Design review of a minibinder against a bacterial metal-sensitive transcriptional regulator

The target was a bacterial metal-sensitive transcriptional regulator, or possibly one domain of it, with this sequence: MPDAIPDPLPSAPATSSRDSDARIVARLRSVEGHVRGVQRMVEEGAYCVEVVHQIDAVQKALGKVSALLLDRHLRHCATAAIRGDDPAERERVLGELLDVFEAGRR

Its site was a helical surface where nonpolar side chains lay among charged ones. The starting binder had 71 residues: PEMSRDEFLFLIYGIIAEYARRGDYPKARRLADLILFIGEGIEDPSPEERESLRRIRDLKRRVEEADAAAR

Computed backbone of the complex, before any changes:
């Protein structure tokens, strides 16, 4: 049987992780197409400042994907640590998430 | 399954404040940075979400001021 994590009220729909994954994948596919467009710009000799602006846009789009994943992860995987009264467990869980966040931003 | 964003922001503010209260300013700042990064990814935040993120931004500023004063 699945984990005993309490369900929301029986009449309230829970957001499906499958729907969230589908949105993330759609965003990643859009980024993939954007990167292919930038590749063609470079091949065609586009002005380098224009290429850099497109690269910045790609980086921002990937940043939003990271933010969505971290939001879901914190609200799903860290729930017990955030709600609970065990400071050592909370510090361990949050510390691991902070380490991942900061590594990805370097 | 997952905690609502409103409950999450409410509880996480308290955790940041607790780190600051005990003098762990680097951890308070790091956690605030993570939450504000997540907040920038929220499309069309509700008035409540915007207010919660504003409060966390203000708390981060106070943490940075307290850290500077302690040094």
């Amino acid at each position: 049987m699945p984990d005993a994590i309490p369900d929301p009220l029986p009449s309230a729909p829970a957001t499906s992780s499958r729907d969230s994954d589908a949105r993330i994948v759609a965003r990643l596919r859009s980024v993939e197409g954007h990167v292919r467009g930038v590749q063609r710009m470079v091949e065609e000799g586009a002005y380098c400042v224009e290429v850099v602006h497109q690269i910045d846009a790609v980086q921002k789009a990937l940043g939003k994907v990271s933010a969505l994943l971290l939001d879901r992860h914190l609200r799903h995987c860290a729930t017990a640590a955030i709600r609970g009264d065990d400071p050592a467990e909370r510090e361990r869980v949050l510390g691991e998430l902070l380490d991942v966040f900061e590594a990805g931003r370097r | 399954p997952e905690m609502s964003r409103d409950e999450f922001l409410f509880l996480i503010y308290g955790i940041i404040a607790e780190y600051a209260r005990r003098g762990d300013y680097p951890k308070a700042r790091r956690l605030a940075d993570l939450i504000l990064f997540i907040g920038e990814g929220i499309e069309d935040p509700s008035p409540e979400e915007r207010e919660s993120l504003r409060r966390i931004r203000d708390l981060k500023r106070r943490v940075e001021e307290a850290d500077a004063a302690a040094r």

Binder helix 1 ran past target Leu74, Arg75, Ile82 and Leu94, while helix 2 faced Ala67, Leu70, Leu98 and Phe101. All structures and effects on binding were computed, not measured. Each variant was made from the best design so far, called the parent, and compared with it. Mutations always refer to the binder.

1. The Arg22Pro and Phe37Arg variant was predicted to bind far more weakly than the parent. Arg22, in helix 1, had formed a salt bridge with target Glu91, and Phe37, in helix 2, had rested on target Ser66, Ala67, Leu70 and Phe101. No reliable pose emerged. Proline may have disturbed the helix, or arginine may have been unsuited to that largely nonpolar patch.

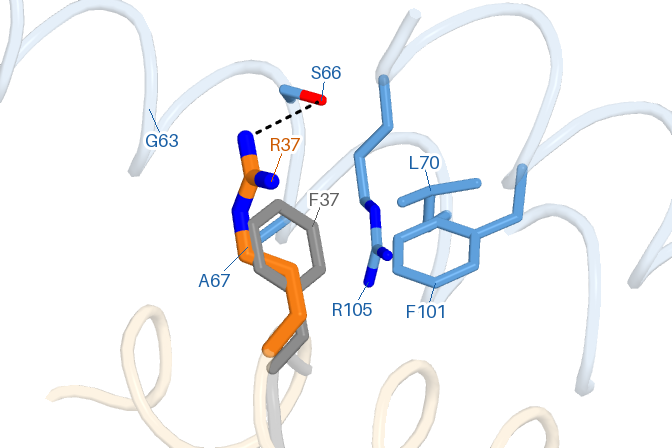
Phe37Arg beside target Ala67, Leu70 and Phe101, with the old side chain gray, the new one orange and target residues blue. Dashes in these pictures mark polar contacts in a single prediction; a bond that most other predictions lack is treated as absent in the text.

2. The computed outcome of Arg30Lys and Glu40Arg, both in helix 2, was a loss of binding. Lys30 still lay against target Leu98 and Glu102 but lacked the arginine's salt bridges to Asp99 and Glu102, suggesting that charge alone could not replace the broader guanidinium group. Position 40 went from no consistent contact to grazing the like-charged target Lys64. Binder Met3 also lost a backbone hydrogen bond with target Arg75.

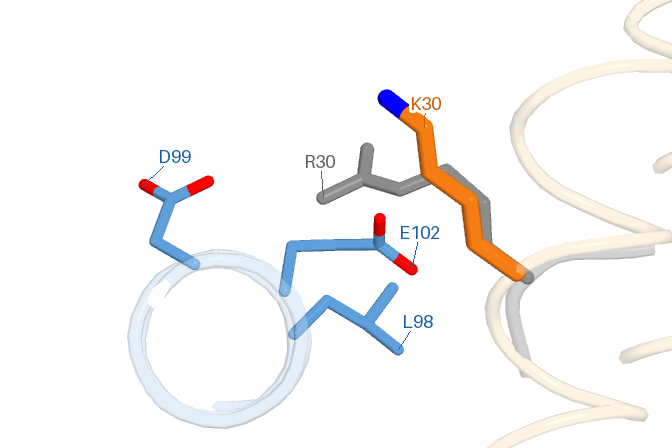
Arg30Lys with target Leu98, Asp99 and Glu102.

3. Under Ile12Asp and Phe37Leu, the modelled interface became far weaker. Ile12, in helix 1, had only brushed target Ile82, and the variant could not be placed with confidence. A carboxylate beside that nonpolar residue may have been costly, as may exchanging the ring on target Leu70 and Phe101 for a smaller side chain.

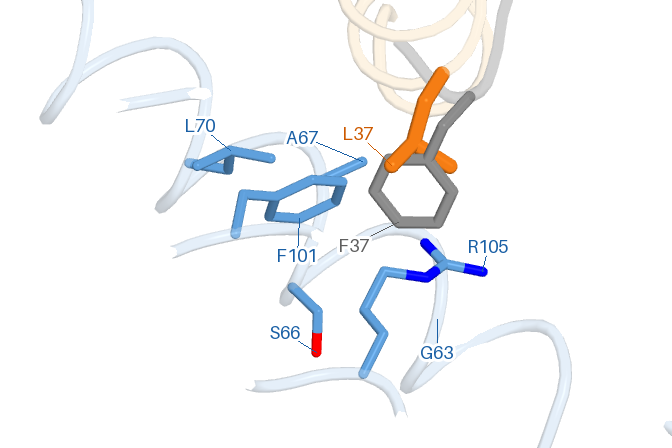
Phe37Leu with target Ala67, Leu70 and Phe101.

4. The Leu34Ala and Phe37Arg variant was expected to bind much less strongly than the parent. Leu34, one turn from Phe37 in helix 2, had contacted target Leu74, Leu98 and Phe101. Again there was no dependable pose, plausibly because one continuous hydrophobic surface had been both trimmed and given a charge.

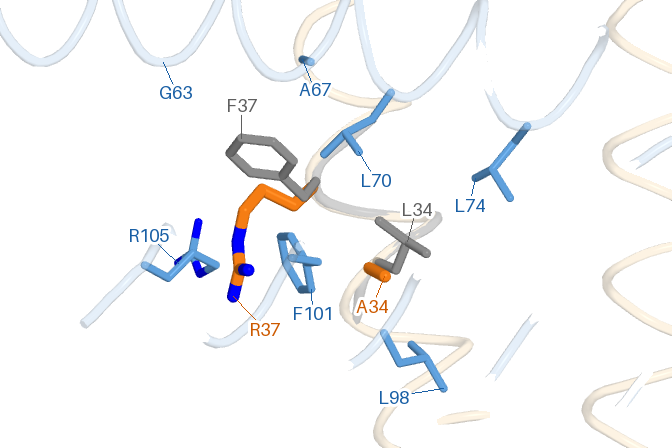
Leu34Ala and Phe37Arg, laid onto the parent's pose, with target Leu70, Leu74, Leu98 and Phe101.

5. Set against the parent, the Pro1Ala and Ile38Phe variant was far inferior in predicted binding. Pro1, at the N-terminus, had made no lasting contact, whereas Ile38, in helix 2, had fitted against target Leu70 and Asp71. The new pose was uncertain. Crowding by the larger ring seemed the likelier cause, though neither mutation was tested alone.

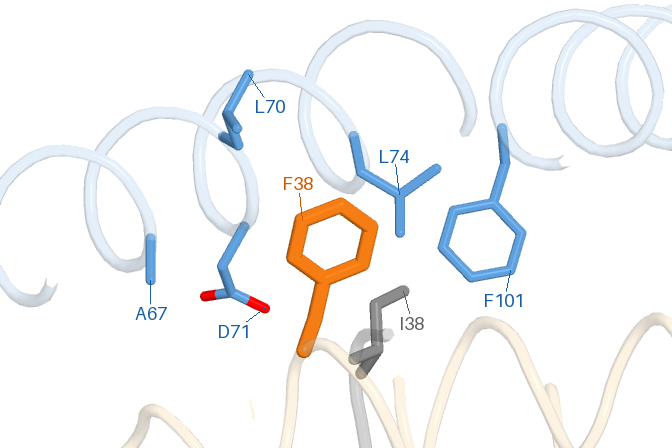
Ile38Phe with target Leu70, Asp71 and Leu74.

6. The Ile12Met variant was predicted to bind more strongly than the parent. Where isoleucine had just reached target Ile82 from helix 1, methionine packed against it, although binder Ile15 lost its own contact there. The longer, flexible nonpolar chain probably filled the gap better. This variant became the parent.

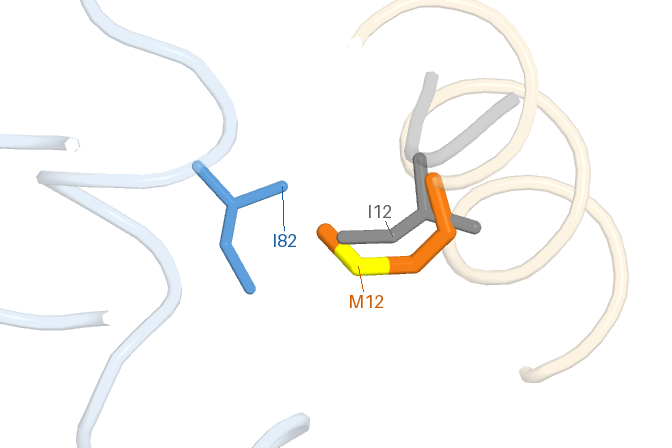
Ile12Met with target Ile82.

7. Phe8Leu and Gly41Ala gave a computed gain in binding. In helix 1, Leu8 kept the phenylalanine's contacts with target Leu74 and Arg75 but not Ile82. In helix 2, position 41 went from brushing target Ala67 and Leu68 to brushing Lys64 and Ala67, while binder Leu34 lost contact with Leu74. The contacts did not explain the gain; alanine may have steadied the helix, or leucine may have fitted more easily. Both mutations were carried forward.

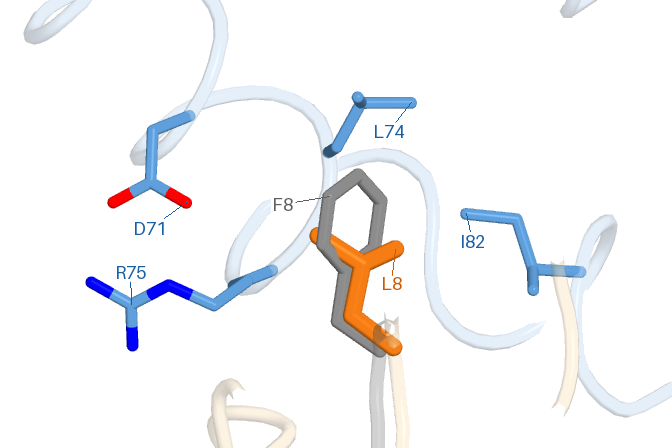
Phe8Leu with target Leu74, Arg75 and Ile82.

8. With Ile15Met and Lys27His, the modelled interface became weaker. Met15, in helix 1, touched target Arg90 and Leu94 just as isoleucine had. His27, in helix 2, lost the lysine's marginal contact with target Glu91. Removing a positive charge near that acid might have mattered, but these small changes offered no clear explanation.

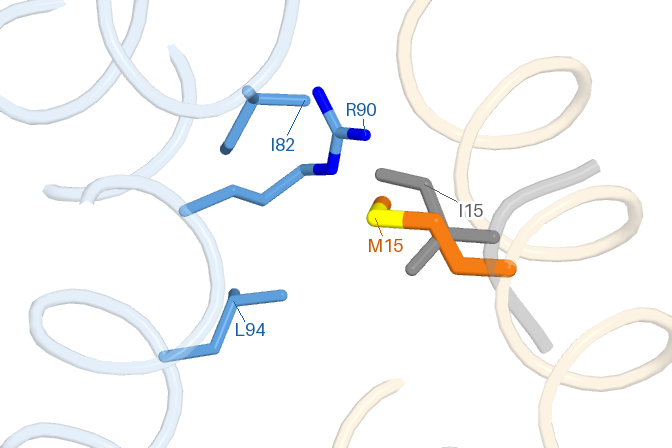
Ile15Met with target Ile82, Arg90 and Leu94.

9. The Pro1Gly variant was expected to bind about as strongly as the parent. Both residues merely skimmed target Arg75, Thr79 and Arg83, so the terminal proline ring apparently contributed little. The parent was kept.

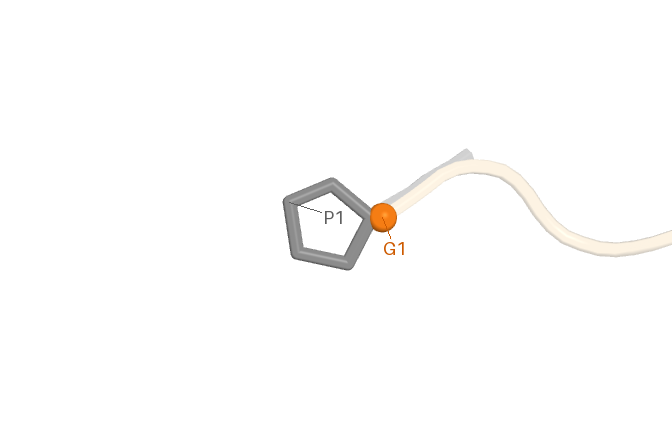
Pro1Gly, with no target residue close enough to be drawn.

10. Compared with the parent, the Met3Trp and Arg30Met variant showed far poorer predicted binding. In the N-terminal loop, Met3 had lain against target Arg75, Thr79, Ile82 and Arg83. Tryptophan kept the packing only on Thr79 and Arg83, and lost one of two hydrogen bonds with Arg75. Met30 retained target Leu98 but could form no salt bridges with Asp99 or Glu102. The bridge from binder Glu7 to Arg83 and the Met12 contact with Ile82 also went. New contacts from binder Tyr19, Leu31 and Asp33 apparently could not compensate.

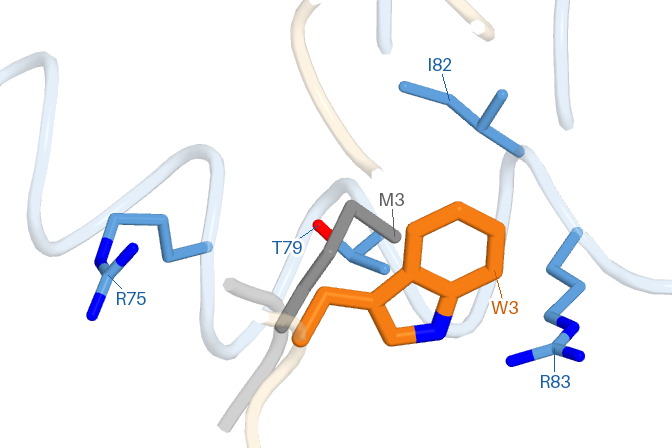
Met3Trp with target Arg75, Thr79, Ile82 and Arg83.

11. The Glu2Pro and Lys27Met variant was predicted to bind better than the parent. In the N-terminal loop, position 2 gave up a salt bridge with target Arg75 and settled against His76, and both Pro1 and Pro2 gained backbone hydrogen bonds to Arg83. Met27 packed on target Glu91 and Leu98, where lysine had only grazed Glu91. Binder Ile15 traded target Leu94 for Ile82. A stiffer loop, added nonpolar contact or both could have been responsible, and both mutations were carried forward.

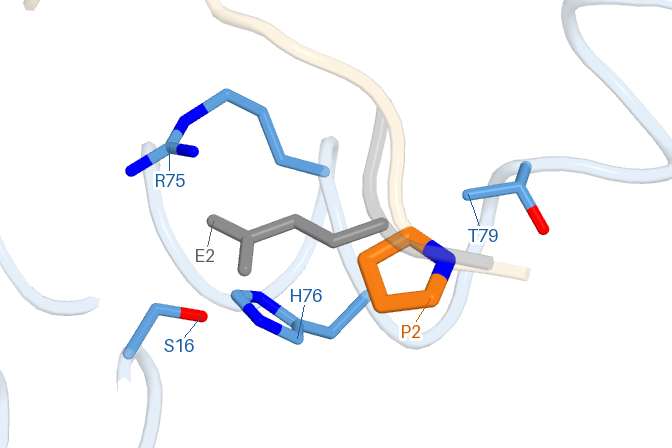
Glu2Pro with target Arg75, His76 and Thr79.

12. The computed outcome of Met3Asn was a loss of binding. Asparagine kept one hydrogen bond to target Arg75 but lost the backbone-to-backbone bond and all the packing on Arg75, Thr79, Ile82 and Arg83. Both prolines lost their bonds to Arg83, and binder Met12 moved from target Ile82 to Leu94. This single mutation suggested that methionine anchored the whole loop in a way that a short polar side chain could not.

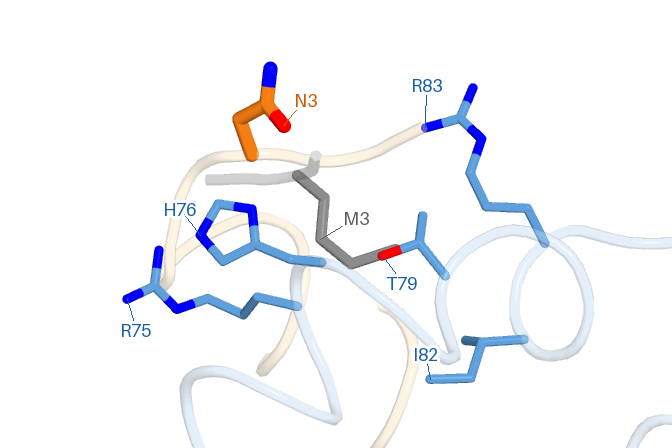
Met3Asn with target Arg75, Thr79, Ile82 and Arg83.

13. Under Asp33Val, the modelled interface became neither stronger nor weaker. Both side chains leaned on target Phe101 from helix 2, so this position seemed to accept polar and nonpolar groups alike. Binder Glu43, in the loop after that helix, lost a salt bridge with target Lys64 at no evident cost. The parent was kept.

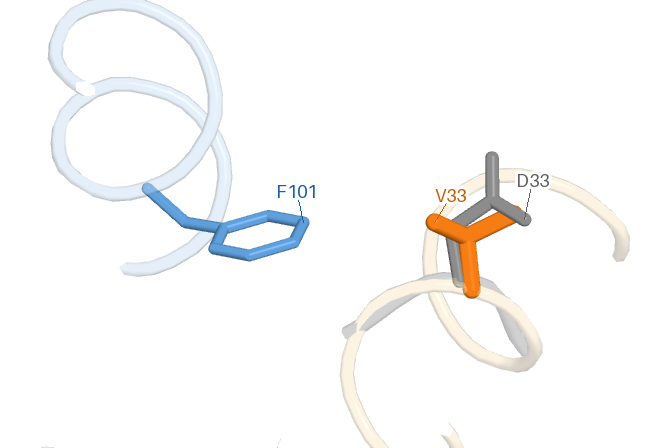
Asp33Val with target Phe101.

14. The Pro2Glu and Leu8Arg variant was expected to bind far less strongly than the parent. The pose shifted, neither new residue held a contact, and binder residues 1 to 3 lost their hydrogen bonds with target Arg75 and Arg83. Earlier parents had carried Glu2, so Arg8 was the stronger suspect: it put a positive charge where leucine had met target Leu74 and the like-charged Arg75.

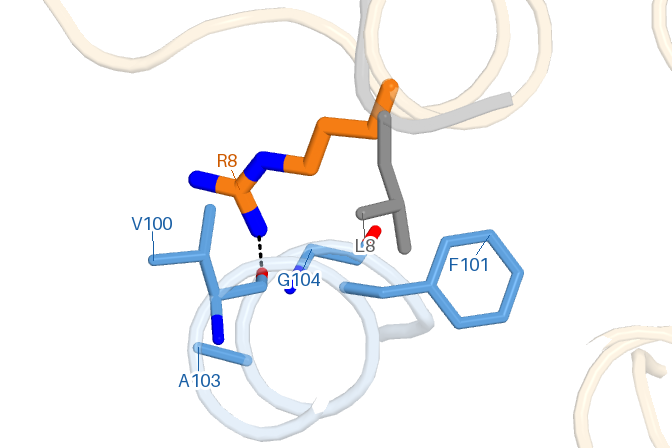
Leu8Arg, with the parent laid onto the new pose, near target Val100, Phe101, Ala103 and Gly104.

15. Against the parent, the Phe37Met and Ala41Leu variant was far inferior in predicted binding. Met37 held target Ala67 and Phe101 but lost the ring's contacts with Gly63, Ser66 and Leu70. Leu41 added target Ala67 and Leu68 to alanine's contact with Lys64, and binder Glu43 lost its bridge to Lys64. The slimmer methionine probably left the patch underfilled, though leucine may also have crowded the helix.

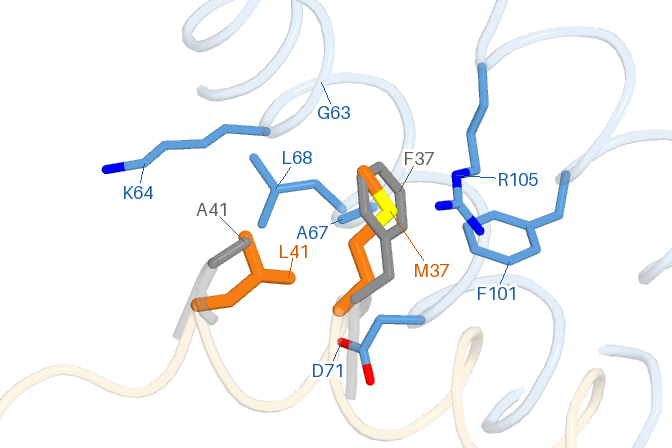
Phe37Met and Ala41Leu with target Gly63, Lys64, Ala67, Leu68 and Phe101.

16. Pro1Gly, made in the newer parent, was predicted to bind on par with it. Glycine preserved the backbone hydrogen bond to target Arg83, which evidently needed no proline ring, and binder Arg5 gained a contact with target Arg75. The mutation was not kept.

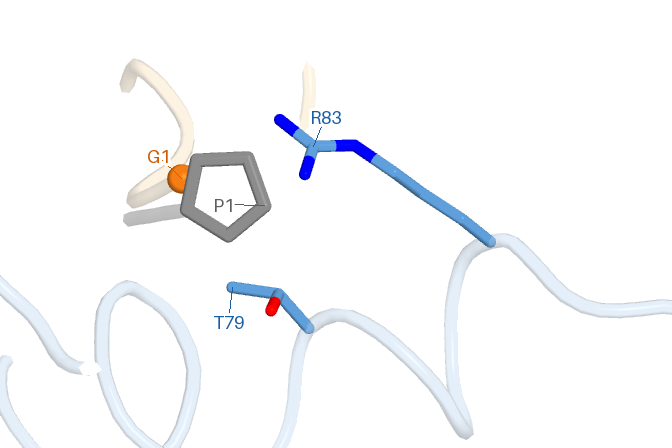
Pro1Gly with target Thr79 and Arg83.

17. Glu7Gln and Phe37Met produced a large computed loss of binding. In helix 1, neutral Gln7 only brushed target Arg83, where glutamate had formed a salt bridge, and binder Leu11 also lost contact with Arg83. Binder Pro1 gained a hydrogen bond to target Thr79. Met37 again gave up Gly63, Ser66 and Leu70. That repeated pattern implicated the missing ring, although the lost charge could have contributed.

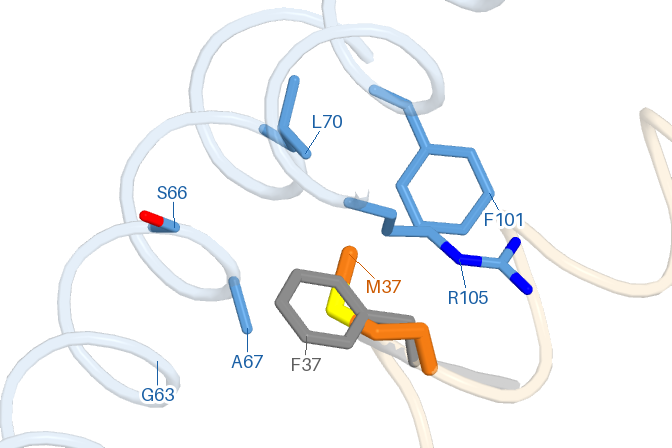
Phe37Met with target Gly63, Ser66, Ala67, Leu70 and Phe101.

18. With Leu31Glu and Glu43Lys, the modelled interface became far weaker. Leu31, in helix 2, had sat against target Leu94 and Leu98, and Glu43 had formed salt bridges with target Arg27 and Lys64. No trustworthy pose remained. Either burying an acid between leucines or turning a lysine toward two basic residues could have accounted for this.

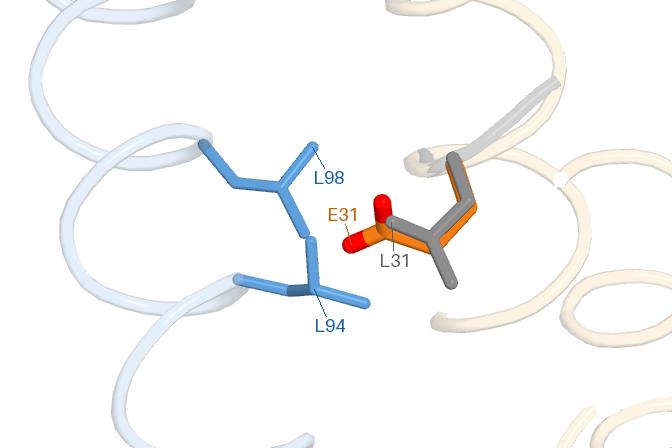
Leu31Glu, laid onto the parent's pose, with target Leu94 and Leu98.

19. The Ser4Thr variant was expected to bind about as well as the parent. Both side chains made only glancing contact with target Arg75 from the loop before helix 1, so the extra methyl group apparently had little to act on. The parent was kept.

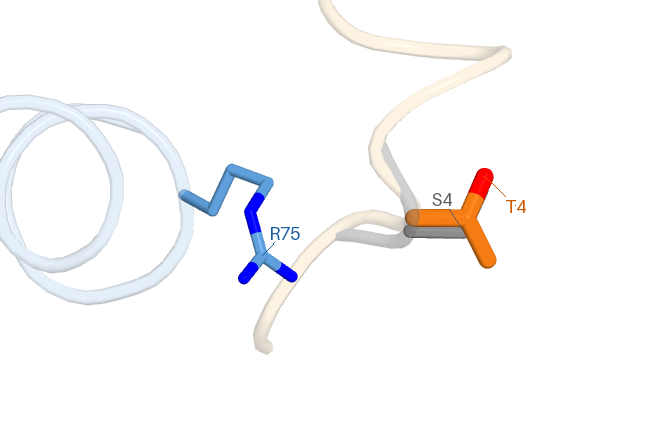
Ser4Thr with target Arg75.

The best design was variant 11, carrying Glu2Pro, Phe8Leu, Ile12Met, Lys27Met and Gly41Ala. It was predicted to bind far better than the starting design, with a confidently modelled interface. Its sequence was: PPMSRDELLFLMYGIIAEYARRGDYPMARRLADLILFIGEAIEDPSPEERESLRRIRDLKRRVEEADAAAR

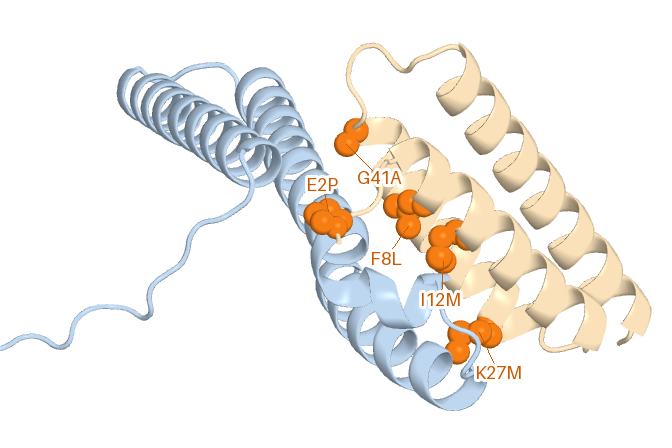
The final complex, with the target pale blue, the binder pale orange and side chains that differ from the start as orange spheres.

The predictions favored a binder that covered the target's nonpolar surface with closely fitting side chains. On helix 2, that meant an aromatic ring at position 37 against target Leu70 and Phe101, supported by aliphatic Leu31, Leu34 and Ile38. Every variant lacking Phe37 fared far worse, although each carried a second mutation. Around target Ile82, single mutations supported long, flexible methionines at binder positions 3 and 12. Pro2, Leu8, Met27 and Ala41 were favored in pairs, so their separate contributions remained unknown.

Around this core, the predictions favored complementary charges: binder Arg30 against target Asp99 and Glu102 and, less certainly, acids at 7 and 43 against target Arg83 and Arg27. Binder positions 1, 4 and 33 tolerated the substitutions tried. The changes to avoid, mostly inferred from paired mutations, were charges at the nonpolar positions 8, 12, 31 and 37, smaller side chains at 34 and 37, bulky rings at 3 and 38, and a short polar residue at 3.